The surface covered by this nanobody was a patch of β-sheet, with its neighbouring loops and part of a helix, on a type II toxin-antitoxin system PemK/MazF family toxin from a Gemmatimonadota bacterium. All structures and effects on binding described here came from a structure prediction model, and none was tested in a laboratory.

Target sequence: MRQFDDDRGDPWVASVAEEDGGDYKGRFYLVLEGGGANRGHPAVALTDVRWNSLKTARRTLGTMSGVELRRRLRSALGRSRAP

Starting nanobody: DVQLVESGGGLVQAGGSLRVSCAASGRTSRIRIMGWFRQAPGKEREFVAAIRWSSGITYYADSVKGRFTISRDSAKNTVYLQMNSLKPEDTAVYYCAAKPFRLVESDSPGGPYIYWGQGTQVTVSS

Here is the predicted structure of the unmutated complex.
């Protein structure tokens, strides 16, 4: 898992989730959990960020930039604010 | 998309019992675990209990162990929280939550949930 700050400087943790439903490609995906001012916010499942294996997921998450993580967080939160 | 609706909250005297329910609807076939959380005024939301959907394995916070029982009716996609021997400190809004995943490195029954209900108020008078 990875810690990063959002645009307001509040912490988030990025983790790898495995969805239930069998052993298939793409079953691992990114989940973001808020801290600080975002404590209590529902976890954000980024189901469009998927990996075929745990090994690849760990490697990729370990190398994702804070800029990319913040961008993905902004996009997900923007969708939840749509009327 | 999954919707969760709690019901059964109310006012009860200390030492009494109350059962709250949470009905899930929508894309419920992917729910892996459902749980109950509670939040008292001015305090952080805290884990109360959870149940794994497929196995029925249950988990409890230490503060409620022995007094509360979580159960499920899988045919109705509903979980229940039977609360016995209630204390004033159990007063809170009780929230139902669900998630379709496990975290591969740090999964816990109190870990992050993505689906949440609106909450139901439980008030325990002394």
């Amino acid at each position: 898992m990875r810690q990063f700050d959002d645009d307001r400087g509040d912490p988030w943790v990025a983790s790898v989730a495995e969805e239930d439903g069998g052993d298939y490609k793409g079953r691992f995906y990114l989940v973001l959990e808020g801290g600080g001012a975002n404590r209590g916010h529902p976890a954000v499942a980024l189901t469009d960020v998927r990996w075929n294996s745990l090994k690849t997921a760990r490697r990729t998450l370990g190398t994702m930039s804070g800029v990319e993580l913040r961008r993905r967080l902004r996009s997900a939160l923007g969708r939840s604010r749509a009327p | 998309d999954v919707q969760l609706v709690e019901s059964g909250g109310g006012l009860v005297q200390a030492g009494g019992s109350l059962r709250v329910s949470c009905a899930a609807s929508g894309r419920t076939s992917r729910i892996r675990i459902m749980g109950w959380f509670r939040q008292a005024p001015g305090k952080e939301r805290e884990f109360v209990a959870a149940i794994r959907w497929s196995s029925g394995i249950t988990y409890y916070a230490d503060s409620v162990k022995g007094r509360f029982t979580i159960s499920r009716d899988s045919a109705k996609n509903t979980v229940y929280l039977q609360m016995n021997s209630l204390k004033p400190e159990d007063t809170a809004v009780y929230y139902c939550a669900a998630k379709p995943f496990r975290l591969v490195e740090s999964d816990s029954p109190g870990g992050p949930y993505i689906y949440w209900g609106q909450g139901t108020q439980v008030t325990v008078s002394s």

Residues are numbered sequentially along each chain, not by an antibody scheme. At the start, the binder's CDR3 loop ran alongside the target strand containing Val16 and Glu18, and also reached the target's Arg58 on the helix and Ala43 in a loop. CDR1 met the target's Glu19, while framework residues lay against its Arg39, Gly40 and Pro42. Each candidate was made from, and compared with, the best design so far, called the reference.

## Candidate 1: R32F/F101L/P112Y

With R32F/F101L/P112Y, the nanobody was expected to be a much weaker binder. In the reference, binder Arg32 had grazed the target's Glu18 and Asp20, Phe101 had rested on the target's Ala17, Tyr29 and Val31, and Pro112 had lain against its Glu33. The candidate could not be placed reliably on the target, and no single substitution could be blamed.

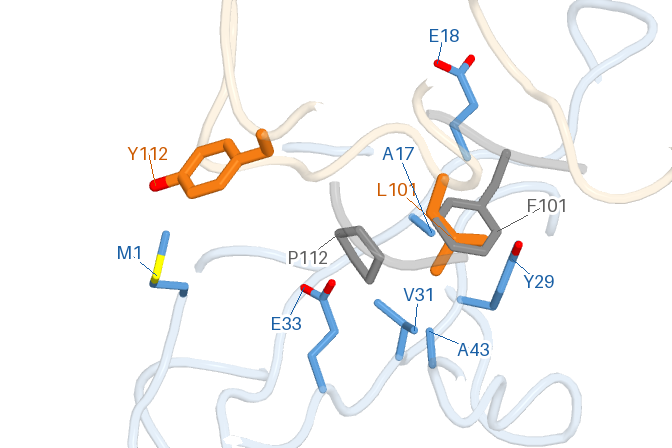
F101L and P112Y are shown with old side chains in gray, new ones in orange, and target residues including Ala17, Tyr29, Val31 and Glu33 in blue. Each close-up shows one of several predicted models, with close polar atoms joined by dashes; the text goes by what most predictions agree on, which may be fewer bonds.

## Candidate 2: I114V

The CDR3 substitution I114V was expected to give a stronger binder, and this candidate became the reference. Binder Ile114 had touched the target's Ala43 and Ala45, whereas valine met only Ala43. Valine keeps isoleucine's branching near the backbone but is a carbon smaller, so it may have fitted more easily against this loop.

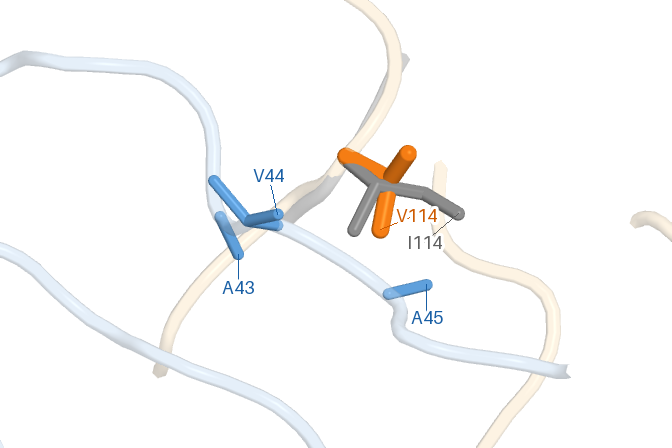
I114V is shown beside the target's Ala43, Val44 and Ala45.

## Candidate 3: E105N

A much weaker binder was expected from E105N, in CDR3. Binder Glu105 had leaned on the target's Arg58 and formed a salt bridge with it. With asparagine, no dependable arrangement of the complex emerged. Its neutral amide can form hydrogen bonds but cannot balance arginine's positive charge, a plausible reason for the loss.

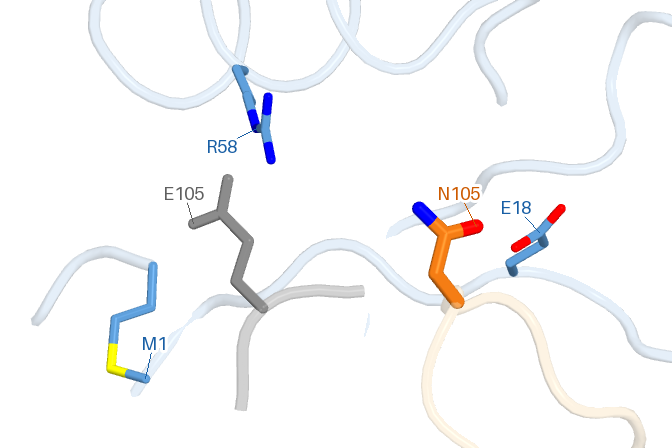
E105N is laid onto the earlier design's pose, near the target's Met1, Glu18 and Arg58.

## Candidate 4: P112R

The candidate carrying P112R was expected to be a far weaker binder. In CDR3, Pro112 had nestled against the target's Glu33 and Ala43. An arginine might have paired with that glutamate, but the nanobody's position became uncertain. The long side chain may have lacked room so close to the target surface.

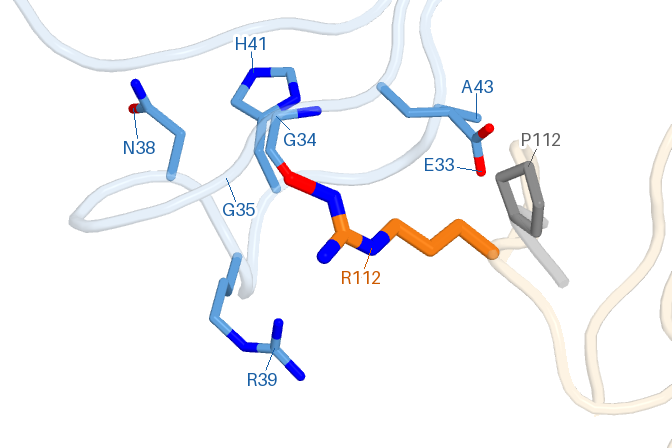
P112R appears among target residues including Glu33, Arg39, His41 and Ala43.

## Candidate 5: Y113M

Y113M, in CDR3, was expected to make the nanobody a much weaker binder. Binder Tyr113 had formed a backbone-to-backbone hydrogen bond with the target's Ala43, and methionine kept it, so the contacts did not explain the result. One possibility was that the aromatic ring supported the shape of the binder's own loop.

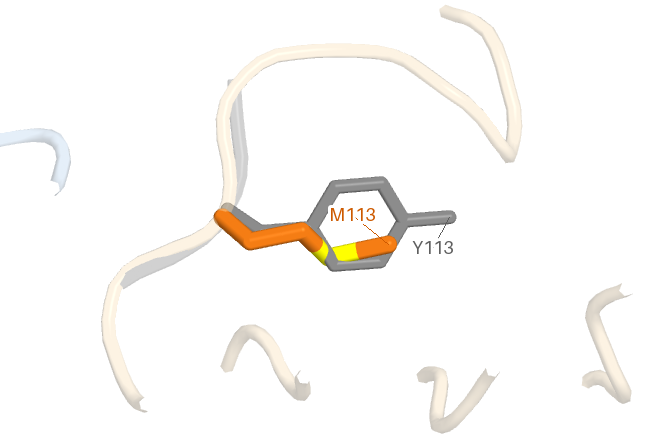
Y113M is shown with no target residue close enough to be drawn.

## Candidate 6: I33T/E105D/P112A

Together, I33T/E105D/P112A yielded what was expected to be a stronger binder, and all three joined Val114 in the reference. Binder position 33, in CDR1, had no consistent target contact before or after. In CDR3, the shorter Asp105 retained the salt bridge to the target's Arg58 without lying against it as glutamate had. Binder Ala112 exchanged proline's close fit against the target's Glu33 and Ala43 for a hydrogen bond from its backbone to Glu33. Alanine has the backbone NH that proline lacks, which may have helped, though the gain could not be assigned to any one substitution.

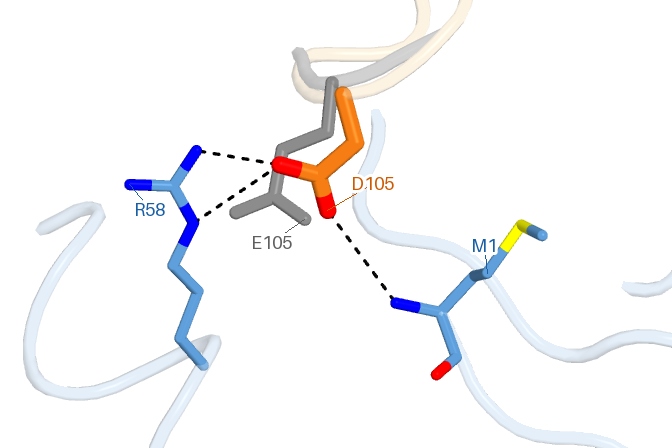
E105D is shown with the target's Met1 and Arg58.

## Candidate 7: P100N

With P100N in CDR3, a stronger binder was expected, and the substitution was carried forward. Binder Pro100 had only skimmed the target's Glu19, Asp20 and Tyr29, while asparagine settled against Glu19. Elsewhere, binder Leu103 gained contact with the target's Val31, and binder Arg32 stopped pressing against the target's Asp20. Removing proline's rigid ring may have let CDR3 lie more closely along the sheet.

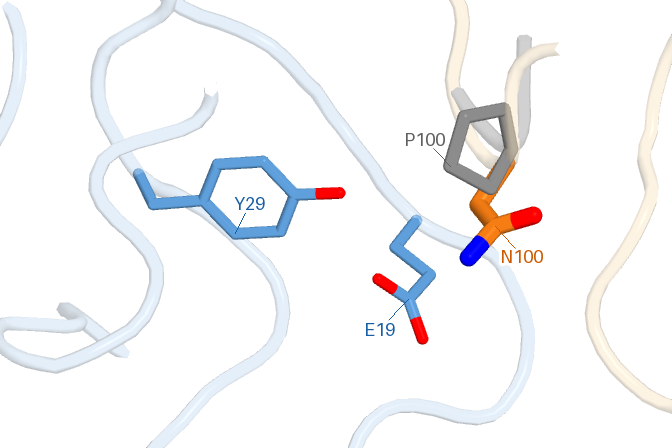
P100N is shown next to the target's Glu19 and Tyr29.

## Candidate 8: Y113S

The Y113S candidate was expected to be a much weaker binder. Serine lost the backbone hydrogen bond to the target's Ala43, and the nanobody shifted. Binder Ser29 took over the bond to Ala43, Arg30 switched from the target's Glu19 to its Glu33, and binder Lys99 paired with the target's Asp20. Binder Arg45 lost its hydrogen bond to the target's Gly40, and Asn100 left the target's Glu19. Taken with the methionine result, this suggested that tyrosine helped hold CDR3 in a suitable shape.

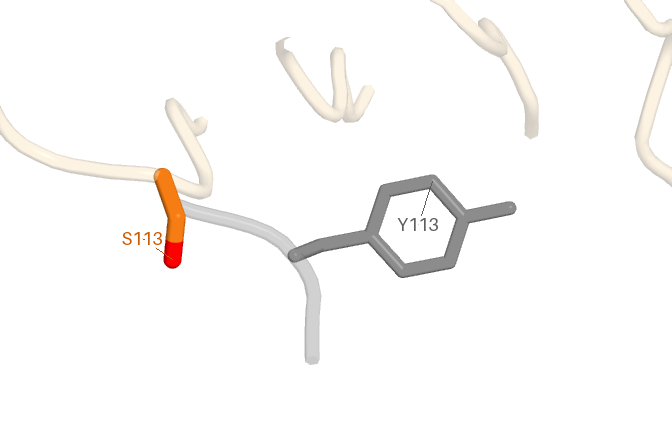
Y113S is shown with the old binder laid onto the new pose and no target residue near enough to draw.

## Candidate 9: R32T

R32T, in CDR1, was expected to produce a weaker binder. In the reference, binder Arg32 formed a salt bridge with the target's Asp20. Threonine still touched that loop residue but offered no opposing charge, which probably accounted for the decline. Binder Asn100 also lost contact with the target's Glu19.

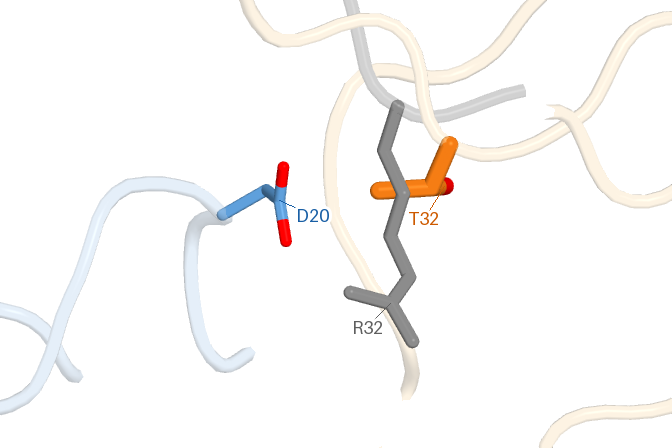
R32T is shown beside the target's Asp20.

## Candidate 10: V114L

A weaker binder was expected with V114L. Binder Val114 had touched the target's Ala43, and leucine reached Ala45 as well, just as isoleucine had. Both larger side chains thus added contact yet fared worse than valine, suggesting that the extra bulk fitted this loop poorly.

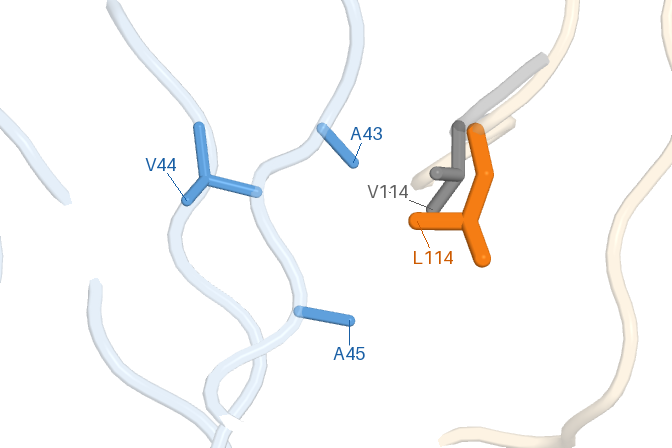
V114L appears alongside the target's Ala43, Val44 and Ala45.

## Candidate 11: R102H

After R102H in CDR3, the nanobody was expected to be a far weaker binder. Histidine preserved the backbone pairing with the target's Glu18 and added hydrogen bonds and close contact with it, but arginine's salt bridge disappeared. Binder Arg30 gained a hydrogen bond to the target's Tyr24 and Arg32 leaned on the target's Asp20, while Asn100 parted from its Glu19. Histidine is mostly uncharged at neutral pH, and the added contacts apparently could not replace the charge pair.

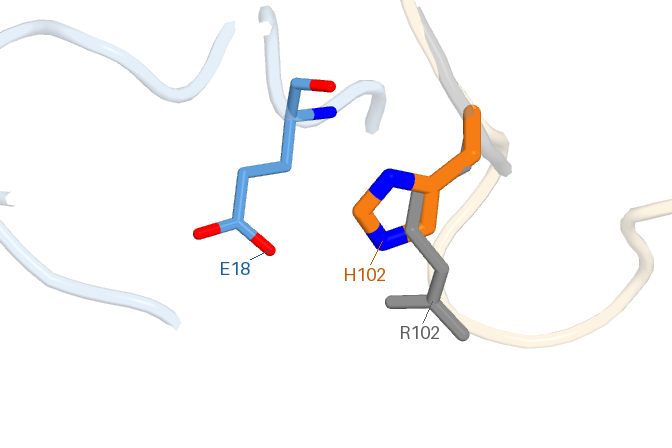
R102H is shown with the target's Glu18.

## Candidate 12: R30G/F101V/D105E

The combination R30G/F101V/D105E was expected to be a much weaker binder. Glycine removed binder Arg30's salt bridge to the target's Glu19, its hydrogen bond to the Gly21 backbone and its contact with Gly22. Binder Val101 still met the target's Tyr29 and Val31 but, unlike phenylalanine, missed Ala17. Binder Glu105 kept the salt bridge to the target's Arg58 and added a hydrogen bond to its Met1 backbone. Nearby, binder Arg102 paired with the target's Asp20, and Asn100 lost the target's Glu19. Lost charge and reduced hydrophobic cover were both plausible causes, but the effects could not be separated.

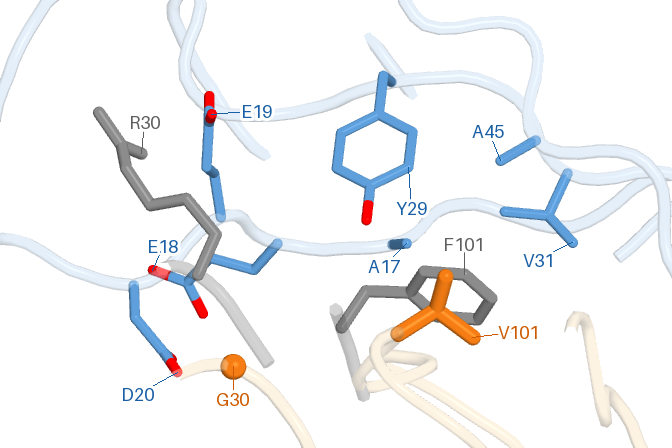
F101V and R30G are shown with target residues including Ala17, Glu19, Tyr29 and Val31.

## Candidate 13: V104R

V104R, in CDR3, was expected to yield a weaker binder. Binder Val104 had sat among the target's hydrophobic Val16, Phe28 and Leu54, between sheet and helix. Arginine kept the backbone bond to Val16 and the contact with Leu54, but gave up the snug fit against Val16 and Phe28. It gained a salt bridge to the target's Glu18 and a hydrogen bond from its backbone to the target's Arg58, while binder Asp105 bonded to the target's Met1 backbone. These polar gains seemed insufficient to repay the lost hydrophobic contact.

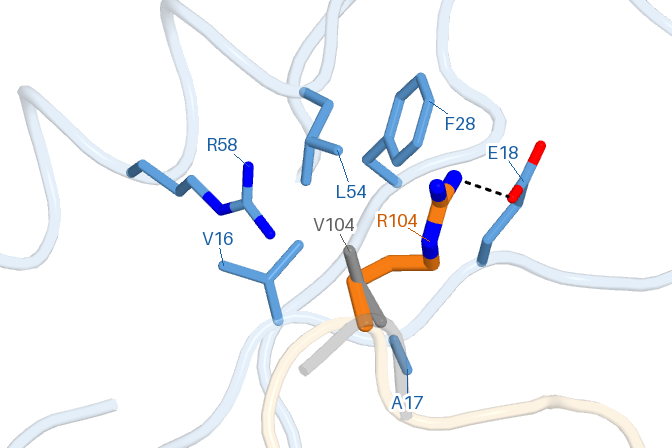
V104R is shown among the target's Val16, Glu18, Phe28, Leu54 and Arg58.

## Candidate 14: L103R

With L103R in CDR3, the candidate was expected to be a much weaker binder. Binder Leu103 had covered the target's Ser15, Ala17 and Val31, and the arginine variant had no trustworthy placement. Burying a charge on this largely nonpolar face of the sheet would probably have been costly.

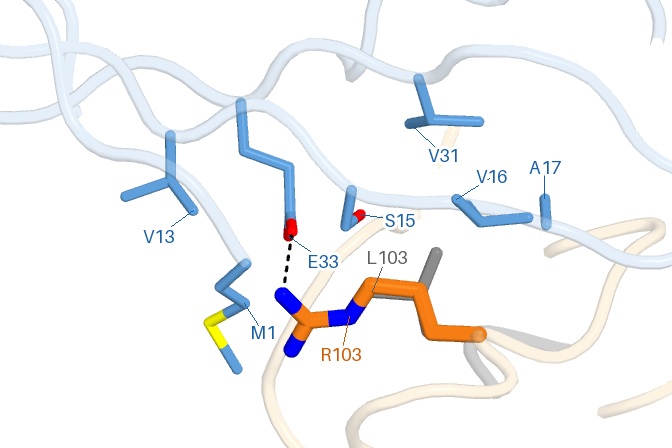
L103R appears near target residues including Ser15, Ala17, Val31 and Glu33.

## Candidate 15: G111V

A far weaker binder was expected from the CDR3 substitution G111V. Glycine and valine both merely brushed the target's Glu33, but binder Asn100, Leu103 and Ala112 lost their close contacts with the target's Glu19, Val31 and Glu33, respectively. Glycine allows backbone angles that valine strongly disfavors, so the substitution may have distorted the loop.

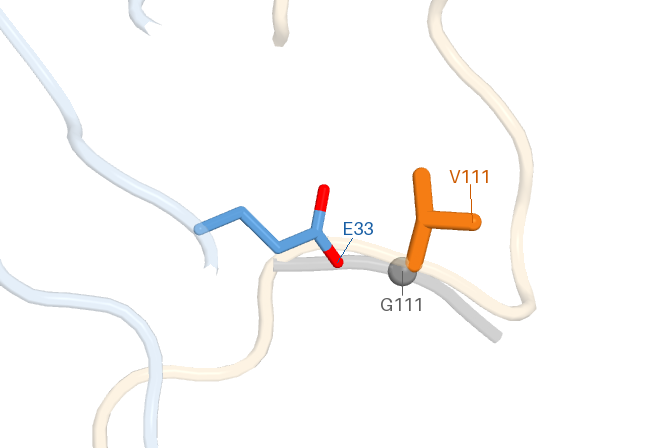
G111V is shown near the target's Glu33.

## Candidate 16: R32S

The R32S candidate was expected to be a much weaker binder. Like threonine, serine touched the target's Asp20 without replacing arginine's salt bridge, and binder Asn100 lost the target's Glu19. This time binder Arg102 also lost its salt bridge to the target's Glu18, which may explain the larger decline.

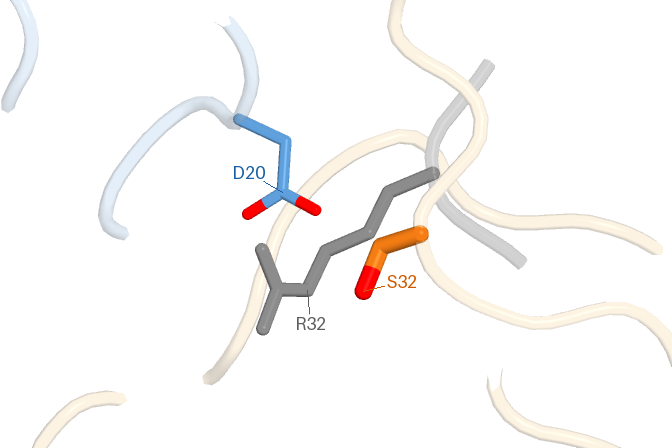
R32S is shown next to the target's Asp20.

## The best design and what the target favored

Candidate 7 was the best overall. It carried I33T/P100N/E105D/P112A/I114V and was expected to be a much stronger binder than the starting nanobody, with a confidently predicted interface.

Final nanobody: DVQLVESGGGLVQAGGSLRVSCAASGRTSRIRTMGWFRQAPGKEREFVAAIRWSSGITYYADSVKGRFTISRDSAKNTVYLQMNSLKPEDTAVYYCAAKNFRLVDSDSPGGAYVYWGQGTQVTVSS

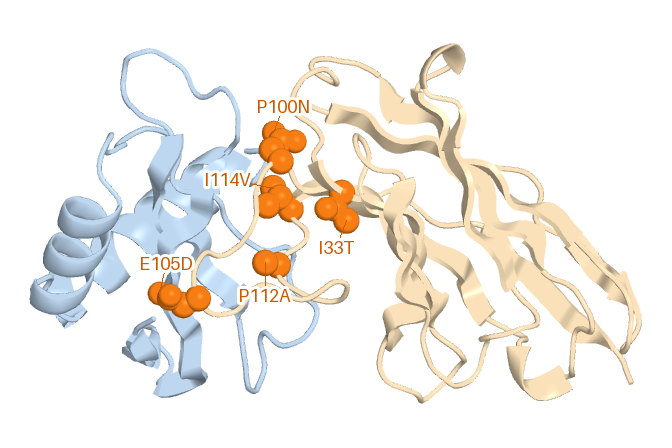
The whole final complex is shown with the target in pale blue, the binder in pale orange, and side chains that differ from the start as orange spheres.

The predictions favored a CDR3 that paired its backbone with the target at binder positions 102, 104 and 113, and covered the sheet with hydrophobic Phe101, Leu103 and Val104. Around this core they favored complementary charges: binder Arg102 and Arg32 facing the target's Glu18 and Asp20, and an acidic residue at binder position 105 facing its Arg58. Binder Arg30 paired with the target's Glu19 but was never changed alone, and the framework contacts from Glu44, Arg45 and Trp116 went untested.

Elsewhere in the binder, the predictions preferred asparagine at 100, glycine at 111, tyrosine at 113 and a compact valine at 114, with Thr33, Asp105 and Ala112 supported as a group. They argued against neutralizing the salt bridges at 32, 102 or 105, placing arginine at 103, 104 or 112, and adding bulk at 111 or 114. They also favored leaving Gly111 and Tyr113 intact, probably because these residues shaped the loop that carried most of the interface.